Reading a nanobody interface with an HPr family phosphocarrier protein

The starting design is a 121-residue nanobody that rests all three CDR loops against its target, an HPr family phosphocarrier protein. Structures and binding effects here are model predictions, and experiments might show otherwise.

Target: MIEEEFVVKNKLGLHFKSANELVNRISRFKSIVKVMKDDEIADGKSILDLLCLCVSQNDKIKVIVDGEDEQEVIKVIRDLIEHNFYDTPLDNQQK

Starting design: QVQLVESGGGLVQAGGSLRLSCTASGYTFPLRSYAWYRQAPGKERELVAAIGGNGLSFYADSVKGRFTISRDNTKNTVSLQMDSLKPEDTAVYYCNAEDRPHFYEPSIEFWGQGTQVTVSS

Modelled complex:
């Protein structure tokens, strides 16, 4: 089991596009993924659960990964968060 | 097989209210998460509101403060209360549900056939 804290830096936070990118990257792995904000827990492989956390820019989240491929999964999640889910700064004019 | 059936659509004057309902049939246990999407003519389908397995809710900015999503797990029903309706809310509204019976597999999605909401000025 791996637990790691992150600060979400992308301007729109964990919005539909960012949540979709996260789920698409990790859904094929076997590990359980949980994303926590404050005391609320979301299924990291569920777009709807992630959206319902309402993670904003500069919010701190805890990611919990537990399974046989947990080391690969946490690397993928770290890469996504460090690159702002590969979200462009201005594509969110749809907001 | 799971079926989602929407109801409560119709024609309403601007400033009015409607309550959409969606019932999941063919299941004996609650689905994990529900959402309402809408699609106006010539536009892409957009997420309006969601309620997660943790009981938290999400709303698109365009509907915050006017719409309320709620669920009743004993009836396998999700509802969308829509207040202060505007002509811009005119669309077909679709019920969506998500379940993940196995943590190592992707989520399973279900869609309703949609219900028309028309808001006249």
């Amino acid at each position: 089991m791996i637990e790691e804290e992150f600060v979400v830096k992308n301007k729109l936070g964990l919005h539909f596009k960012s949540a979709n990118e996260l789920v698409n990257r990790i859904s094929r792995f076997k590990s359980i993924v949980k994303v926590m904000k404050d005391d609320e827990i979301a299924d990291g492989k569920s777009i709807l659960d992630l959206l319902c956390l309402c993670v904003s820019q500069n919010d701190k989240i805890k990611v919990i990964v537990d399974g046989e491929d947990e080391q690969e999964v946490i690397k993928v999640i770290r890469d996504l968060i460090e690159h702002n889910f590969y979200d462009t700064p201005l594509d969110n004019q749809q907001k | 097989q799971v079926q989602l059936v929407e109801s409560g659509g119709g024609l309403v004057q601007a400033g009015g209210s409607l309550r959409l309902s969606c019932t999941a049939s063919g299941y004996t246990f609650p689905l994990r998460s529900y959402a309402w999407y809408r699609q106006a003519p010539g536009k892409e389908r957009e997420l309006v509101a969601a309620i997660g397995g943790n009981g938290l809710s999400f709303y698109a900015d365009s509907v915050k403060g006017r719409f309320t999503i709620s669920r009743d797990n004993t009836k396998n029903t999700v509802s969308l209360q829509m207040d202060s309706l505007k002509p811009e809310d005119t669309a077909v509204y679709y019920c969506n549900a998500e379940d993940r019976p196995h943590f190592y597999e992707p989520s399973i999605e279900f869609w309703g056939q949609g219900t028309q909401v028309t808001v006249s000025s």

Numbering runs sequentially along each chain, not by an antibody scheme. In CDR1, S33 and A35 lie against target L48, and R32 pairs with target D49. In CDR2, L56 and F58 share target C52. In CDR3, E98 hydrogen-bonds to target S46, R100 pairs with target D43, and F103 covers target I32. Each trial makes swaps in the parent, the best binder so far.

Trial 1 is G52A/F103N. G52 grazes target D49 and C52; F103 meets target I32 and the K45 backbone. These swaps greatly weaken predicted binding. No reliable pose emerges, so contacts cannot explain the loss.

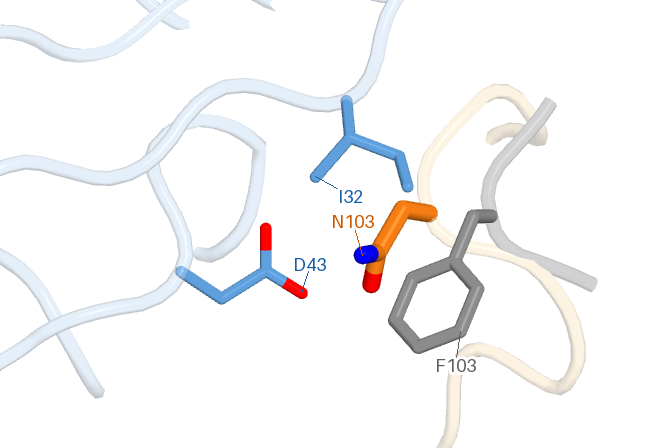
F103N overlaid on the parent's pose near target I32 and D43, with the old side chain gray, the new orange and target residues blue. The close-ups each come from a single predicted structure, whose polar contacts are dashed; the description keeps to bonds found in a majority of the models.

Trial 2 is Y34M/G52N/L56R. Y34 skims target L48, G52 skims target D49 and C52, and L56 leans on target E40, C52 and L53. The combination is predicted to benefit binding and becomes the parent. N52 hydrogen-bonds to target D49 and touches C52, while R56 forms a salt bridge to target E40 and bonds to the C52 backbone. M34 stays peripheral. The new polar pairs plausibly outweigh the bonds lost at binder R32, G53 and N54.

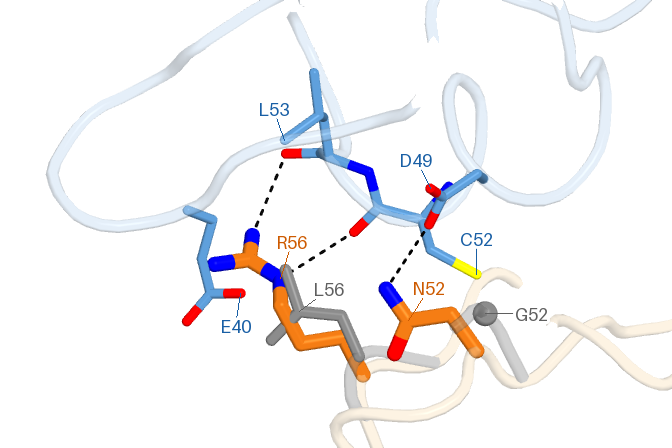
L56R and G52N with target E40, D49, C52 and L53.

Trial 3 is F58E/F103Y. F58 covers target L51 and C52, and F103 covers target I32. For this variant, modelled binding deteriorates sharply. Both replacements make only glancing contact, and binder N52 loses its hydrogen bond. A carboxylate probably suits the nonpolar patch poorly.

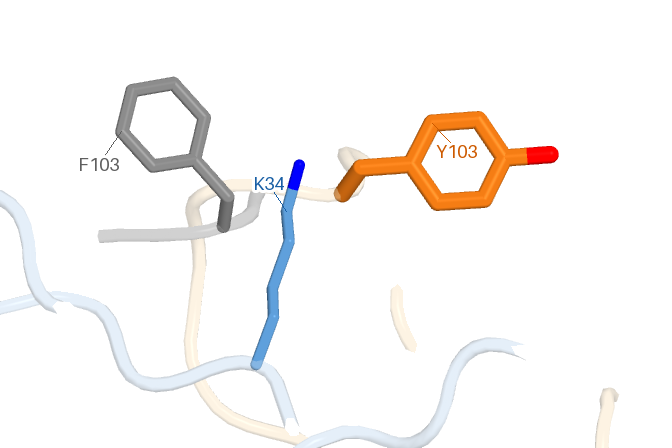
F103Y near target K34, with the parent overlaid on the new pose.

Trial 4 is N54R/E98L/F103W. N54 brushes target E40, E98 bonds to target S46, and F103 rests on target I32. The prediction flags an affinity loss. R54 pairs with target E40, L98 meets target L48, and W103 spreads over target K34 and I41 through D43. These gains may not repay the lost bonds from E98 to target S46 and N52 to target D49.

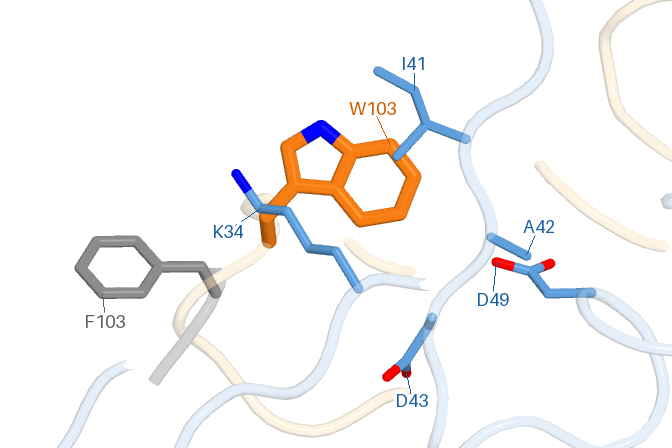
F103W with target K34, I41, A42, D43 and D49, the parent overlaid on the new pose.

Trial 5 is S33F/F58V/F103Y. S33 touches target L48, while the two phenylalanines cover target L51, C52 and I32. The set seems to hurt computed binding badly. It yields no dependable pose; crowding at binder position 33 is one guess.

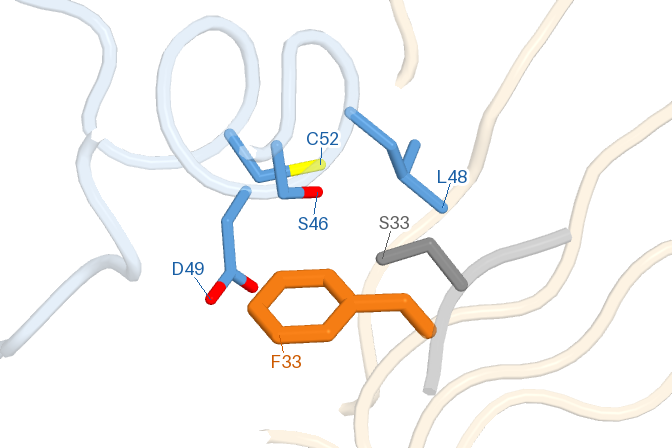
S33F with target S46, L48, D49 and C52.

Trial 6 is S57D/F58G. S57 lightly contacts target C52 and C54, and F58 sits on target L51 and C52. With these swaps, predicted binding weakens greatly. The placement is uncertain, but glycine presumably leaves the nonpolar patch uncovered.

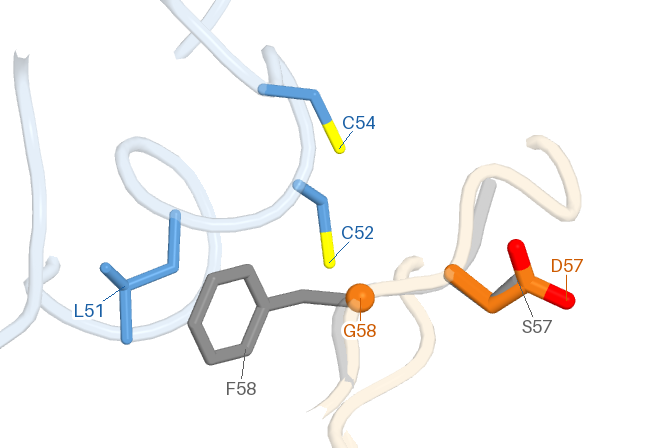
F58G and S57D overlaid on the parent's pose beside target L51, C52 and C54.

Trial 7 is E98N/R100Y. E98 bonds to target S46; R100 pairs with target D43 and lies along K45. The swaps strongly reduce expected binding. The nanobody shifts, leaving N98 grazing target L48 and Y100 grazing target D43. Losing both polar anchors is a likely cause.

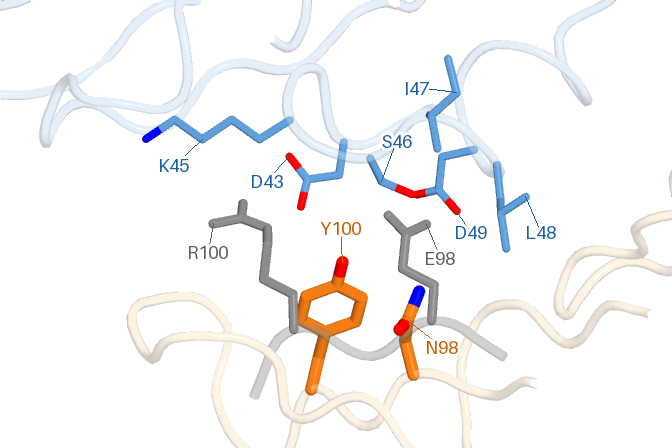
E98N and R100Y with target D43 and K45 through D49.

Trial 8 is S33L/R56K/S57D. S33 touches target L48, R56 holds target E40 and the C52 backbone, and S57 skims target C52 and C54. Relative to the parent, this is predicted to be highly detrimental. L33 reaches target L48 and D49, the pose moves, and K56 touches target E40 without a salt bridge. Leucine's bulk may displace the binder, and lysine may not reproduce arginine's bonding geometry.

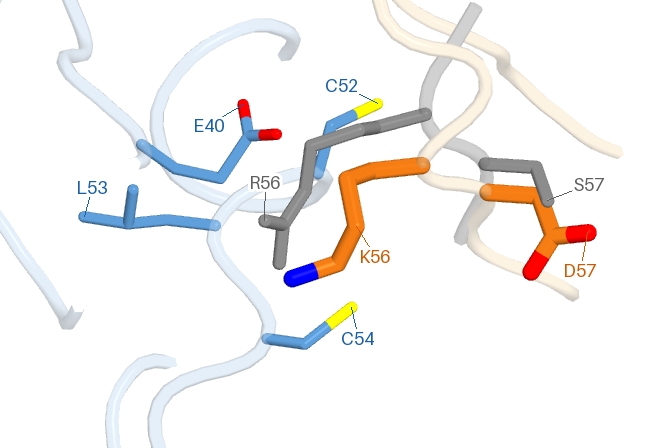
R56K and S57D with target E40, C52, L53 and C54.

Trial 9 is N54D/E98P. N54 is just within reach of target E40, and E98 bonds to target S46. For this variant, computed binding deteriorates. D54 brushes target I41 and P98 rests on target L48, packing that apparently cannot replace the hydrogen bond.

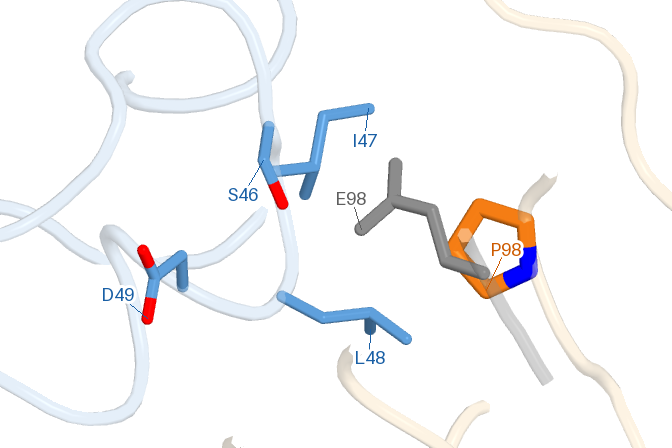
E98P with target S46, I47, L48 and D49.

Trial 10 is S57F/R100K. S57 borders target C52 and C54, and R100 engages target D43 and K45. The pair is flagged for a predicted drop in affinity. F57 adds little contact, and K100 keeps the salt bridge but leaves target K45. That lost packing may matter, as may binder R56 releasing the target C52 backbone.

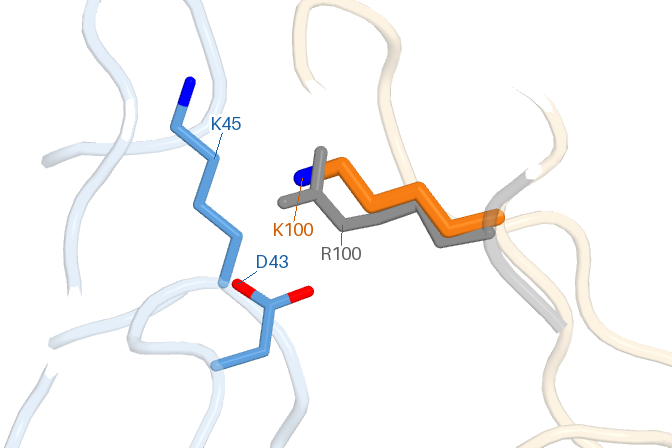
R100K with target D43 and K45.

Trial 11 is S33I/F58M/E98R. S33 meets target L48, F58 target L51 and C52, and E98 target S46. Together the swaps appear to harm modelled binding severely. No convincing pose results, though arginine might be repelled by nearby target K45.

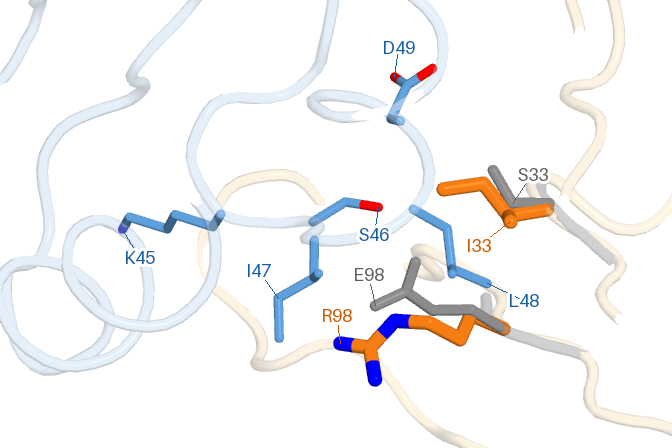
E98R and S33I overlaid on the parent's pose beside target K45 through D49.

Trial 12 is M34I/R100I. M34 scarcely reaches target L48, while R100 contacts target D43 and K45. With this pair, expected binding falls steeply. I34 remains marginal, I100 only brushes target D43, and binder R56 loses its bond to the target backbone. The missing salt bridge is the simplest explanation.

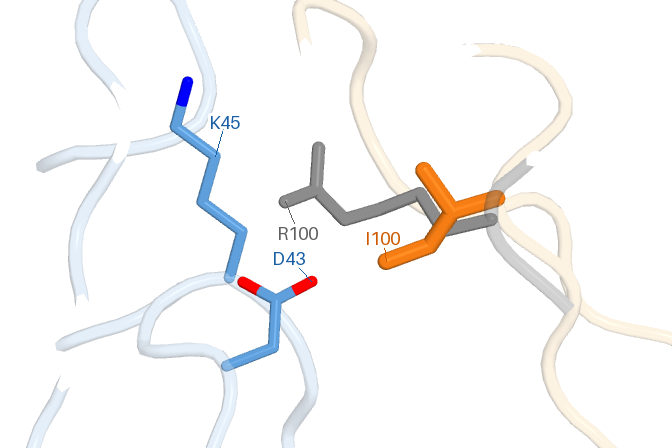
R100I with target D43 and K45.

Trial 13 is R56A/N96E/R100N. The arginines pair with target E40 and D43, and N96 grazes target L48. These swaps weaken predicted binding. A56 and E96 make little contact, and both salt bridges disappear. N100 does hydrogen-bond to target D43, which may cushion the loss, along with new packing on target F16, S27 and L48.

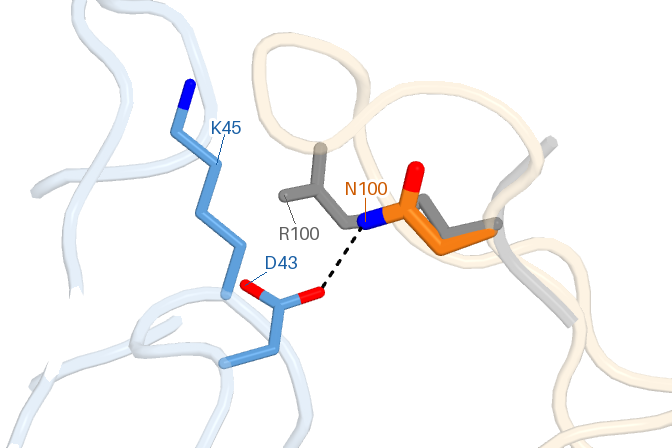
R100N with target D43 and K45.

Trial 14 is S33G/F58L/R100G. S33 lies against target L48, F58 against target L51 and C52, and R100 against target D43 and K45. The set is expected to be very damaging to binding. L58 touches target L51 and C54, but the glycines offer almost nothing, and binder L47 leaves target F16 and L48. The smaller side chains probably underfill the interface.

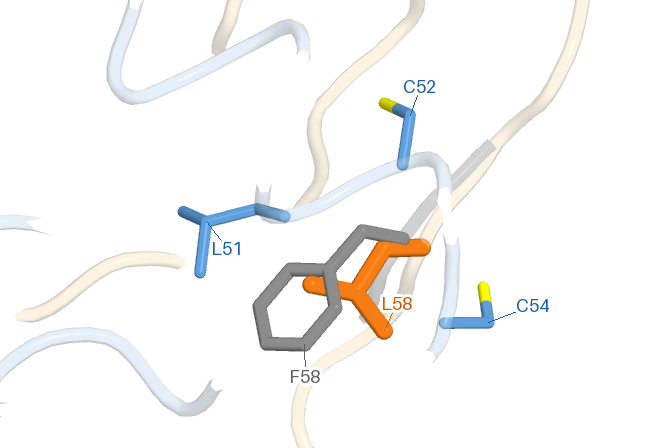
F58L with target L51, C52 and C54.

Trial 15 is A35F/N54R/F58W. A35 abuts target L48, N54 skims target E40, and F58 covers target L51 and C52. For this variant, predicted binding deteriorates greatly. Without a trustworthy pose, overcrowding by the larger rings remains a conjecture.

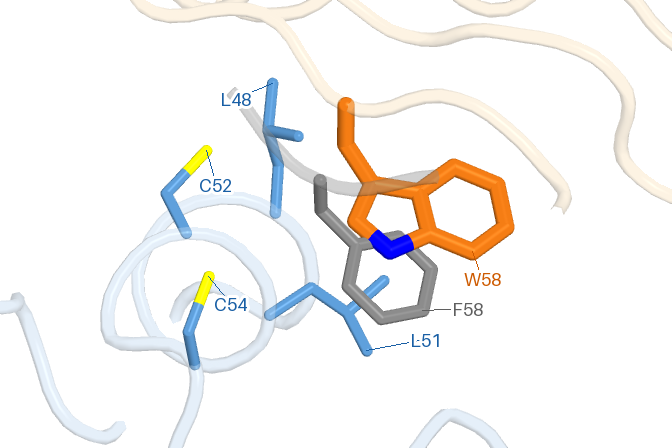
F58W with target L48, L51, C52 and C54.

Trial 16 is S57T/S107V. S57 brushes target C52 and C54, and S107 hydrogen-bonds to the target K45 backbone. The prediction flags an affinity gain, and both swaps are carried forward. T57 remains peripheral, while V107 packs against target S46, taking over that packing from binder E98. A snug nonpolar contact may be worth more here than serine's bond, although T57 could also contribute.

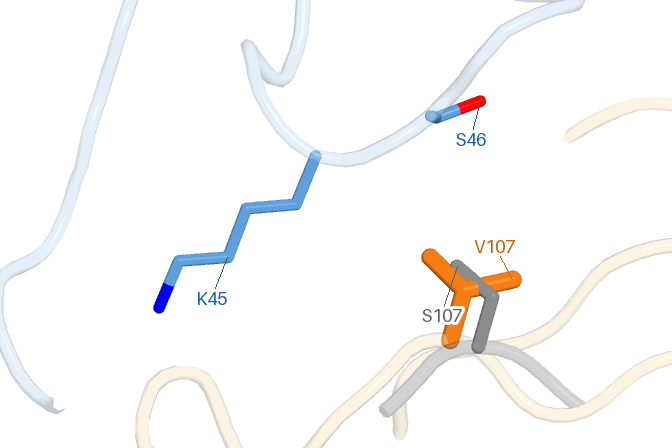
S107V with target K45 and S46.

Trial 17 is P30T/E98L/F103W. P30 has no lasting target contact, E98 bonds to target S46 and touches L48, and F103 covers target I32. The swaps seem to hurt computed binding badly. No settled pose explains why, though E98L/F103W also accompanies the loss in trial 4.

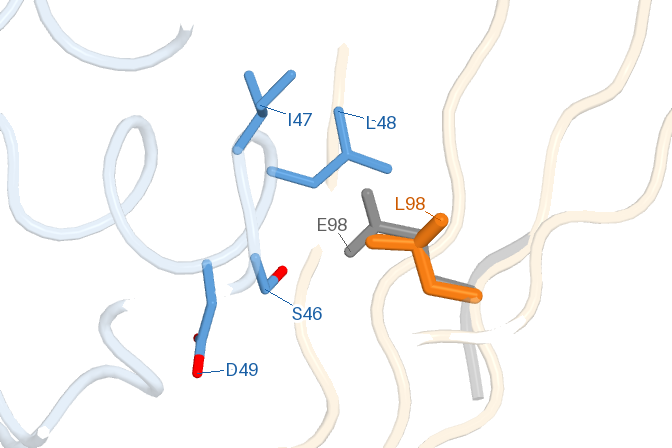
E98L overlaid on the parent's pose beside target S46 through D49.

The best design overall comes from trial 16 and carries Y34M/G52N/L56R/S57T/S107V. Its interface is confidently modelled, and it is predicted to bind far better than the start.

Final design: QVQLVESGGGLVQAGGSLRLSCTASGYTFPLRSMAWYRQAPGKERELVAAINGNGRTFYADSVKGRFTISRDNTKNTVSLQMDSLKPEDTAVYYCNAEDRPHFYEPVIEFWGQGTQVTVSS

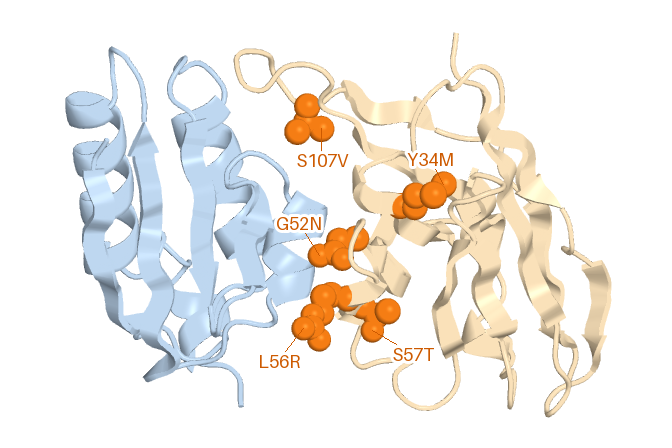
The final complex, with the target pale blue, the binder pale orange and side chains changed from the start as orange spheres.

Every trial combines swaps, so preferences at single positions are inferences. The predictions favor a closely fitted cover for target F16, L48, L51 and C52, made of small binder residues S33, A35 and A50, framework Y37 and L47, and the ring of F58. Around it they favor matched polar partners: N52 for target D49, R56 for target E40, E98 for target S46 and R100 for target D43. Nonpolar F103 on target I32 and V107 on target S46 complete the fit.

The predictions argue against adding bulk at binder positions 33 and 35, replacing F58 or F103 even with other aromatics, and trading the polar bonds of R56, E98 or R100 for other contacts. Even lysine in place of either arginine appears only in variants predicted to bind less well.